Redesigning a nanobody against the ion channel protein Tsx

The target was the ion channel protein Tsx: MSRYAPTALAAATLAVATFSSTAQAEGPQWSFANASVNYLDWSSGTEARTANNAAKSDFYYLELEGGAGYSWGEFYGFFDIENPGHDHFDEDSNGQDNFRTAGKVTSHLYLGDTPFSVYLHVYDFRDYGYNSREQDQILGFGYRHTFDNGLWVKPFIGAARVQSDGYTGMNGAMLGWVAGYDFKAFDQSFSLTNWHEQTFERDDDYLEQNYVGDKAGSIGTNGAVALWWHPHPAITTGVQYRYSDNKLGTPNQYQNAMIYSLKFNFL

The starting nanobody, numbered sequentially along its chain, was: QVQLQESGGGLVQAGGSLRLSCAASGSSHWILSMGWYRQAPGKQREFVAISTLYFADYAGSVKGRFTISRDNAKNTVYLQMNSLEPEDTAVYYCNVYLGGDHYWGQGTQVTVSA

Backbone model:
């Protein structure tokens, strides 16, 4: 029954591992890989705002994450298992805590020696209790820049296409970025990171079929700001402020959570 | 206390190539950034290339000619220098970013003859 989502996620995971393995002799310009345990704690305000419309529930998730950069391009990806150990449909929560998976793969293919790139992005999500599925596909252009103080940014913009229950086709555009800044405090190593995705002109049929209750507006916001502590090469821990508006299946509502993360770095 | 071991410098003719390497040891903290700077006689030390956890960058004067790479397992950074020009003559310093501070190696001389 779940032929496409597990296959797509397995292929994405294998692609990341394959690129890491094939680049080993030359060495990438940068690389990382980790596995993590994460707890997402929705704000009480979010729980109140969503109580009557796909109410949000806190959850644990496991994540495998990695990336590598080369002279010609770069790749990044993750694979998440949400509510590990739960049944596909979680009877105790009446489906709020179903077993779910999510994954993303992104790539910048560099345009010569310029800071510009072709940008590719696939996000895949599945709720195994409701058998709901979504795959977002972005094709566009990216840019990369480092500021004198060490802040780096990788903004992108692209056309969006979606494969979902009840709608498959063009789904507006996305503008987003990933940014980071490494610093020292208390003789310790820290990082501040942010990812942000802003969607525009999402299709009315997509919104009607994939949002609970009322139809969502065509603009959506999704992102996180995170503070990371790196006490050891093998261990990173952090807190993330997760924010969303008119996204994640909940129409016209601002949503926020704190995520508490423990990463085990192996590359 | 981090220690840096640089190698690969030398004398080369214009148009030639060199590969520098630098291994870092003696740190219990994660080394987030490793890179290269250079200093020509009578000039200030200038940025050449850096590799962070998510990003690599280059000075404009070396883009397309120099390539940084990194082996996290060995805490080692490399600089492949191609199409060398006399203006590239300098002492090249390994740089390690550790706990918010930069640490420097003793440098390796690169001399490019016309």
């Amino acid at each position: 029954m779940s032929r496409y989502a597990p296959t797509a996620l397995a292929a994405a995971t294998l692609a990341v591992a394959t690129f890491s393995s094939t680049a080993q002799a030359e060495g990438p310009q940068w690389s990382f890989a980790n596995a993590s345990v994460n707890y997402l704690d929705w704000s009480s305000g979010t729980e109140a705002r969503t109580a009557n419309n796909a109410a949000k529930s806190d959850f644990y998730y496991l994540e495998l994450e990695g990336g590598a950069g080369y002279s010609w391009g770069e790749f990044y990806g993750f694979f998440d298992i949400e509510n590990p150990g739960h049944d596909h449909f979680d009877e105790d929560s009446n489906g709020q805590d179903n077993f779910r998976t999510a994954g993303k793969v992104t790539s910048h293919l560099y345009l010569g020696d310029t800071p510009f790139s072709v940008y590719l992005h696939v996000y895949d999500f599945r709720d195994y209790g409701y058998n709901s599925r979504e795959q977002d596909q972005i094709l566009g252009f990216g840019y990369r820049h480092t500021f004198d103080n060490g802040l780096w940014v990788k903004p992108f913009i692209g056309a969006a296409r979606v494969q979902s229950d009840g709608y498959t086709g063009m789904n507006g555009a996305m503008l987003g970025w990933v940014a980071g800044y490494d610093f020292k405090a208390f003789d310790q190593s820290f990082s501040l990171t942010n990812w942000h995705e802003q969607t525009f002109e999402r299709d009315d049929d997509y919104l009607e079929q994939n949002y609970v209750g009322d139809k969502a507006g065509s603009i959506g916001t999704n992102g996180a700001v995170a503070l990371w502590w790196h006490p050891h090469p093998a261990i990173t821990t952090g807190v993330q402020y997760r924010y969303s508006d008119n996204k994640l299946g909940t129409p016209n509502q601002y949503q926020n959570a704190m995520i508490y993360s423990l990463k085990f770095n192996f590359l | 206390q981090v220690q840096l071991q640089e190698s690969g410098g030398g004398l080369v003719q214009a148009g030639g190539s060199l590969r520098l390497s630098c291994a870092a040891s003696g740190s219990s903290h994660w080394i987030l950034s490793m890179g290269w700077y250079r200093q020509a006689p009578g000039k200030q030390r200038e940025f050449v290339a850096i590799s962070t956890l998510y990003f690599a960058d280059y000075a404009g004067s070396v883009k397309g000619r120099f390539t940084i790479s990194r082996d996290n397992a060995k805490n080692t950074v490399y600089l492949q220098m191609n199409s060398l020009e006399p203006e590239d003559t300098a002492v090249y310093y390994c740089n390690v970013y550790l706990g918010g501070d930069h640490y420097w190696g003793q440098g390796t001389q690169v001399t490019v003859s016309a």

All structures and changes in binding described here were predicted by computation, and none was measured.

The first round made the replacement S51R in CDR2, which scored below the starting design. The serine had hydrogen-bonded to the backbone of target Q29, whereas the arginine bonded to the backbone of target S31. The nanobody shifted, and its W30, L53 and Y54 lost their packing against target N265, F32 and W152, respectively. The longer side chain probably could not fit without displacing its neighbors. The starting design remained the template, the best design so far and the basis for the next round.

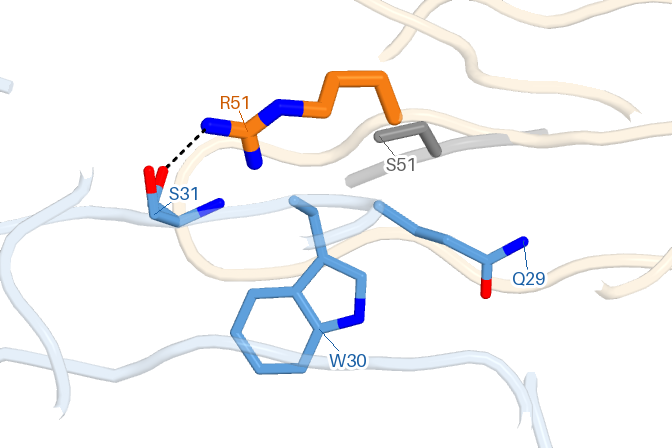
S51R near target Q29, W30 and S31, with the old side chain in gray, the new one in orange and target residues in blue. Each close-up shows one of several predicted models, with close polar atoms joined by dashes; the description keeps to bonds found in a majority of the models.

Y58R, also in CDR2, underperformed in silico and was set aside. The tyrosine's hydrogen bond to target Q29 gave way to a salt bridge with target D113. Binder I68 picked up packing on Q29, while binder L53 came away from target F32. A new charge pair can look attractive, but an exposed one competes with water, and this one apparently did not repay what was lost.

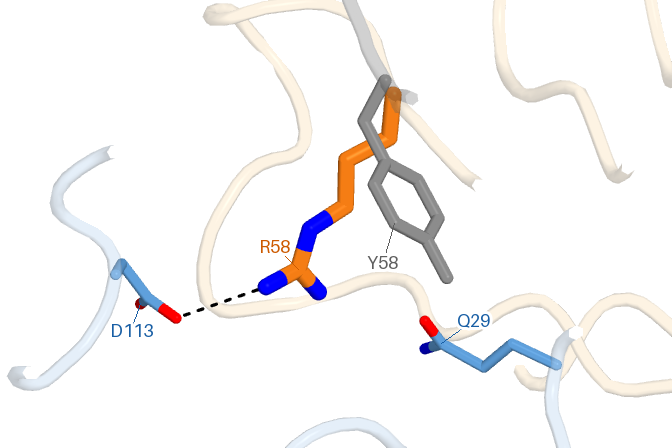
Y58R with target Q29 and D113.

In CDR1, S28T was predicted to be tolerated, with no real change, so the template kept its serine. That residue had only grazed the target loop at P231, H232 and P233, and threonine similarly brushed the last two. An extra methyl group at the rim of the interface seemed to have little to grip or disturb.

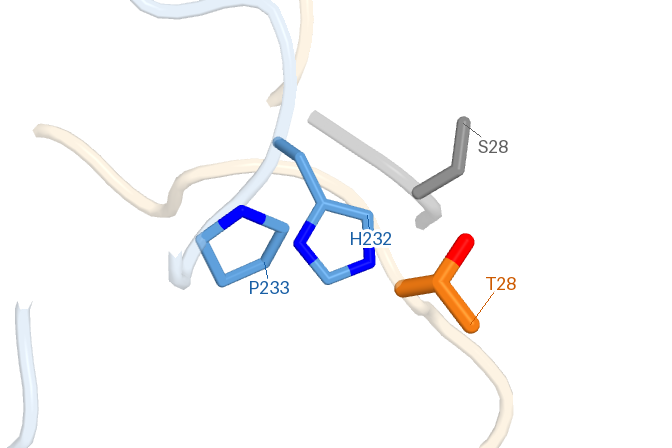
S28T beside target H232 and P233.

The next round tried A56Y in CDR2, and the outcome was a large predicted loss. Alanine had packed against Q29, on a target strand. With tyrosine, the nanobody could not be placed reliably, so there were no new contacts to interpret. A plausible reading was that the ring needed far more room than the methyl group it replaced. Alanine stayed.

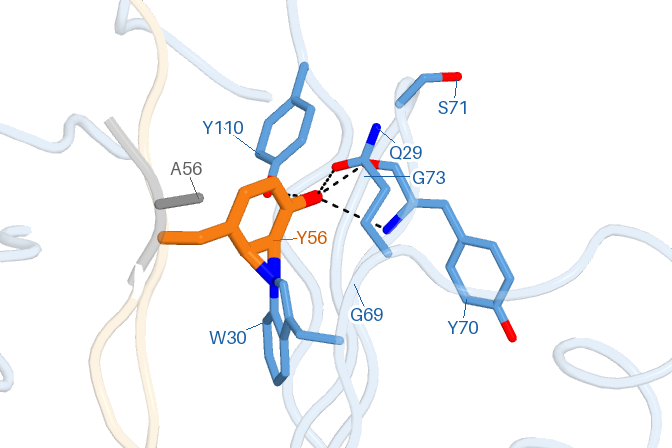
A56Y among target residues including Q29, W30, Y70 and Y110.

L98A, in CDR3, scored above the template and took its place. Neither leucine nor alanine made a lasting contact with the target, and binder L32 and L53 actually lost packing on target H230 and F32, respectively. The contacts therefore did not explain the result. A smaller side chain may have let CDR3 settle differently, but that was conjecture.

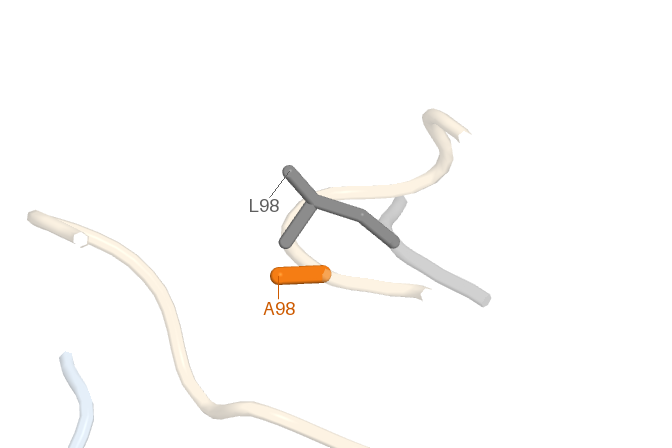
L98A, with no target residue near enough to be drawn.

With A98 in place, the CDR2 replacement L53I scored level with the template and was not adopted. Leucine now lay only lightly against target W30, S31 and F32, while isoleucine packed on F32. A branched hydrocarbon is a natural partner for an aromatic ring, yet restoring this contact brought no evident benefit, which suggested that it contributed little.

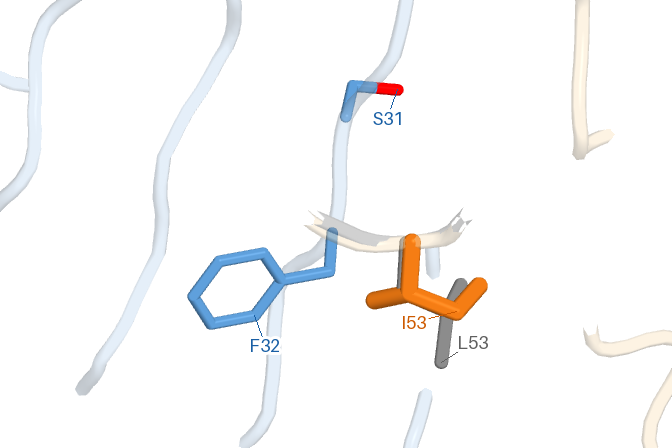
L53I next to target S31 and F32.

F55E, further along CDR2, was predicted to destabilize the complex severely and was discarded. Phenylalanine had packed on target T146 in the template, and in the starting model it had also reached R144, H145, W152 and K154. The glutamate variant yielded no trustworthy binding geometry. Despite the basic target residues nearby, a carboxylate was probably a poor substitute for a broad, nonpolar ring, since it is costly to strip of water.

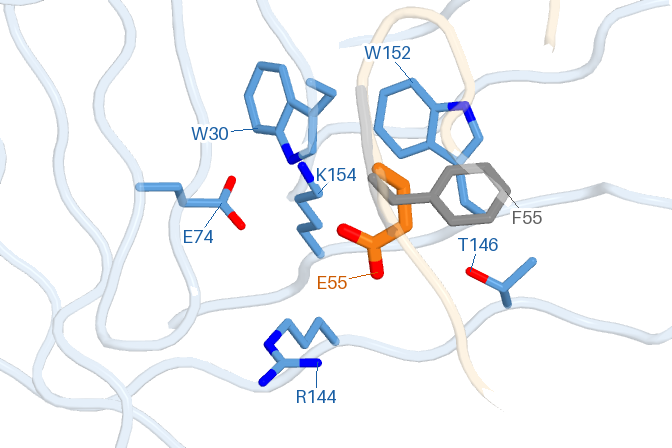
F55E with target residues including R144, T146, W152 and K154.

At the neighboring position, Y54H brought a predicted gain and was carried forward alongside A98. Like tyrosine, histidine packed on target F32 and W152, and its backbone hydrogen-bonded to target K154. The smaller, more polar ring may have sat more comfortably beside those aromatic strand residues, although the unchanged contacts offered no direct explanation.

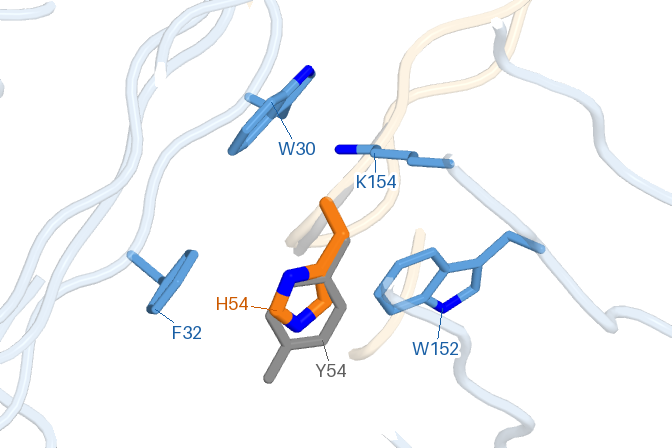
Y54H with target W30, F32, W152 and K154.

The following round introduced L53P, which left predicted binding essentially unchanged. Proline skimmed target W30, S31 and F32 just as leucine had. Elsewhere, binder N72 gained a hydrogen bond to target S31, and the backbone of binder G100 bonded to target K184 and S189, without any net advantage. Taken with the isoleucine result, this suggested that position 53 was permissive, at least toward nonpolar residues. The template retained leucine.

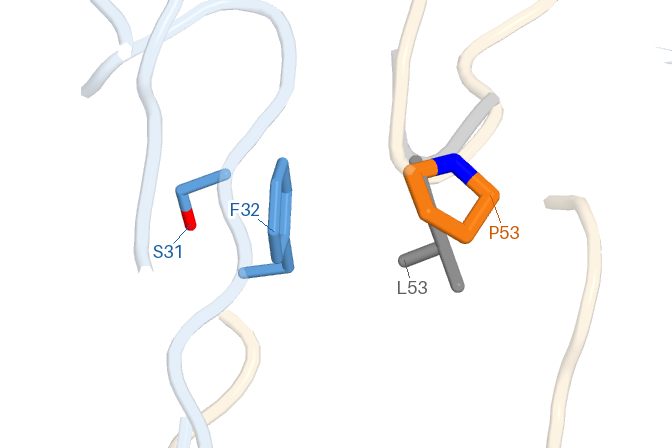
L53P beside target S31 and F32.

A56V scored far below the template and was dropped. Valine packed on target Q29 as alanine had, so no missing contact accounted for the penalty. Valine branches close to the backbone, however, and may have crowded the site or strained CDR2. Since both valine and tyrosine had fared so poorly, the simplest inference was that this position had little room for anything beyond a methyl group.

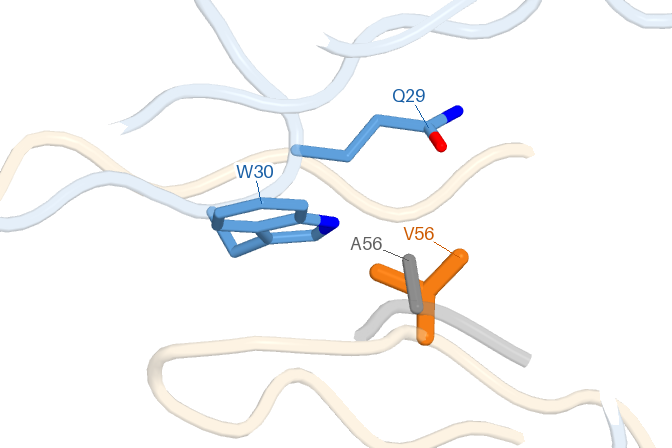
A56V with target Q29 and W30.

For F55P, the prediction was a heavily damaging effect. Phenylalanine had rested on target T146, whereas the proline variant had no dependable docked arrangement. Proline restricts the backbone and lacks an amide hydrogen, which may have distorted CDR2. What it shared with glutamate was the absence of the aromatic ring, so lost packing was a reasonable explanation for both results. F55 was kept.

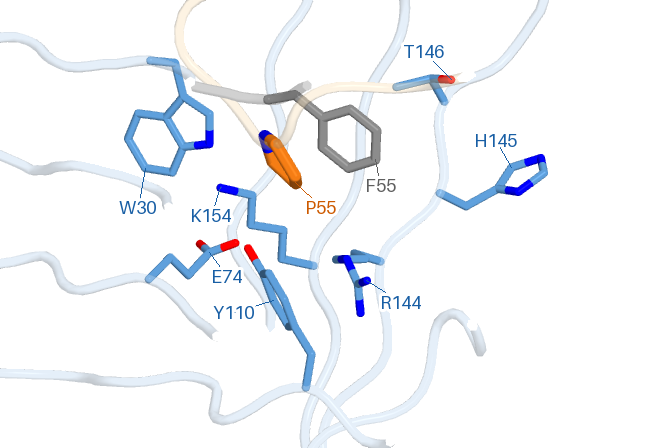
F55P laid onto the template's pose, with target residues including R144, H145, T146 and K154.

In CDR1, the replacement W30R was predicted to stabilize the complex greatly, and it joined H54 and A98 in the template. The binder's tryptophan had packed on target H230, P233 and N265. Arginine preserved the packing on P233 and N265 and added hydrogen bonds to N265 and to the backbone of L267, the last residue of the target chain. Binder L32 and L53 also regained their contacts with target H230 and F32, respectively. Arginine probably suited this site because its hydrocarbon stem could supply packing while its flexible, polar tip reached acceptors that the rigid indole had left unused.

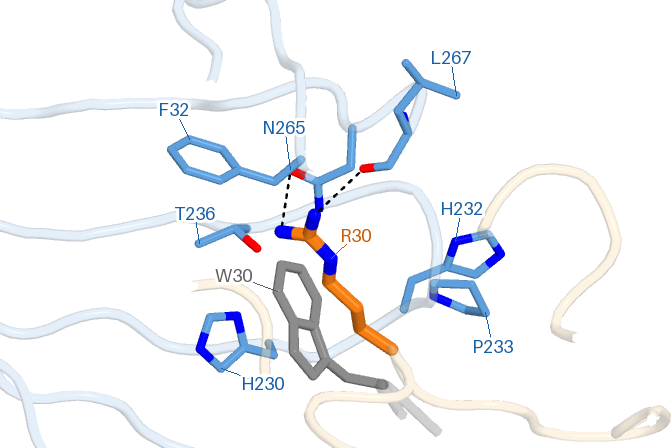
W30R with target residues including H230, P233, N265 and L267.

G100R, in CDR3, underperformed the new template by a wide margin in silico and was not retained. Glycine had made only glancing contact with target K184 and S189. Arginine packed on target D187 and bonded through its backbone to K184, while binder L53 again lost target F32. These contacts did not readily explain so large a drop. The loop may have needed glycine's flexibility, or the added positive charge may have sat badly near K184.

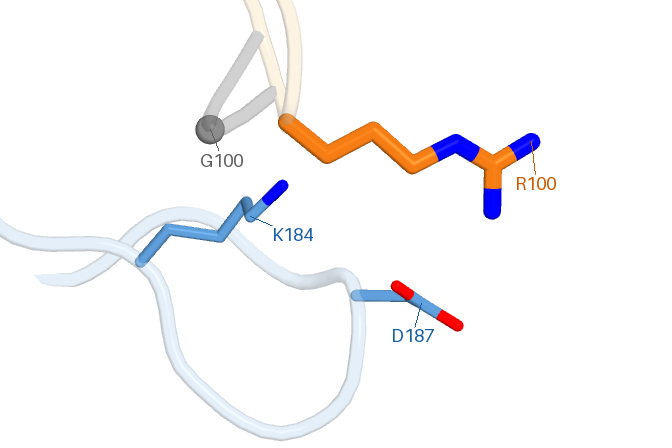
G100R near target K184 and D187.

The CDR2 replacement S51P produced a steep predicted loss, leaving the template as it was. Without a hydroxyl group, proline could not keep the hydrogen bond to the backbone of target Q29 and hardly met that residue. Binder D57 also lost its hydrogen bond to target T146. New contacts from binder R30 to the backbone of target P233, and from binder F55 to target R144 and H145, did not compensate. Arginine and proline had both forfeited the Q29 bond, which pointed to serine as a small anchor for this part of the nanobody.

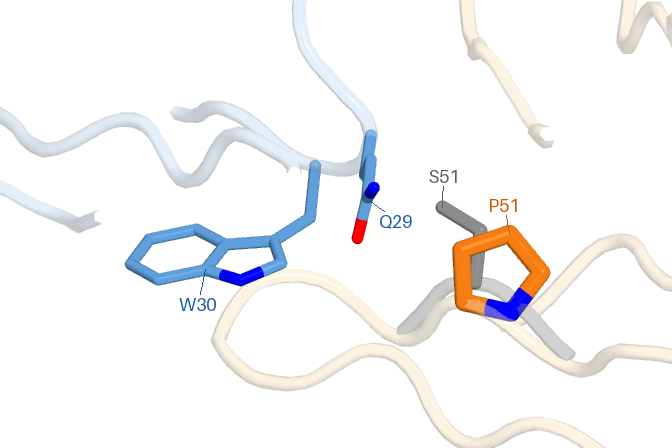
S51P with target Q29 and W30.

Back in CDR3, G99K was predicted to be neutral and was not carried forward. Glycine had lain at the fringe of target D187 and S189. Lysine hydrogen-bonded to S189, but through its backbone, and formed no salt bridge with D187. Binder H29 gained a hydrogen bond to target Q188 and packing on P231, and binder L32 packed on target S189. As with L53P, additional contacts did not translate into a predicted gain.

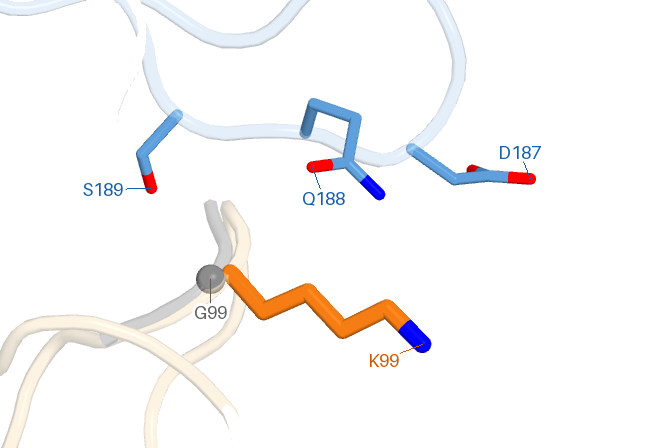
G99K with target D187, Q188 and S189.

The best design overall combined W30R, Y54H and L98A. It scored far above the starting nanobody, and its interface was modelled with confidence.

Its sequence was: QVQLQESGGGLVQAGGSLRLSCAASGSSHRILSMGWYRQAPGKQREFVAISTLHFADYAGSVKGRFTISRDNAKNTVYLQMNSLEPEDTAVYYCNVYAGGDHYWGQGTQVTVSA

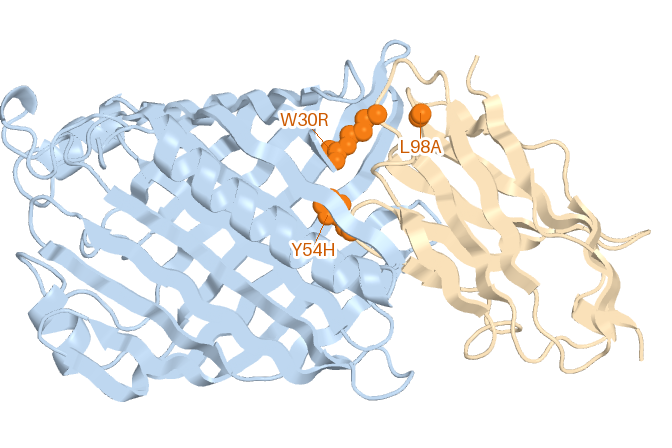
The whole final complex, with the target in pale blue, the nanobody in pale orange and the side chains that differ from the start as orange spheres.

Against Tsx, the predictions favored a binder that combined a closely fitted CDR2 with a hydrogen-bonding side chain in CDR1. Arginine at binder position 30 gave the largest predicted gain, packing on target P233 and N265 and bonding to N265 and L267. Around target Q29, the preferred binder residues were a small hydrogen-bond donor at 51 (serine), a very small side chain at 56 (alanine) and tyrosine at 58. Rings suited the neighboring patch, with histidine at 54 against target F32 and W152, and phenylalanine at 55 against target T146 and W152. In CDR3, alanine at 98 and glycine at 100 were favored for less clear reasons.

Binder L32, D57, R70 and N72, along with the salt bridge from binder D101 to target K184, also supported the modelled interface but were never varied. Positions 28, 53 and 99 tolerated the replacements tried. The predictions argued against enlarging position 56, removing the ring at 55, putting proline at 51, or placing arginine at 51, 58 or 100, even where it offered a new hydrogen bond or salt bridge.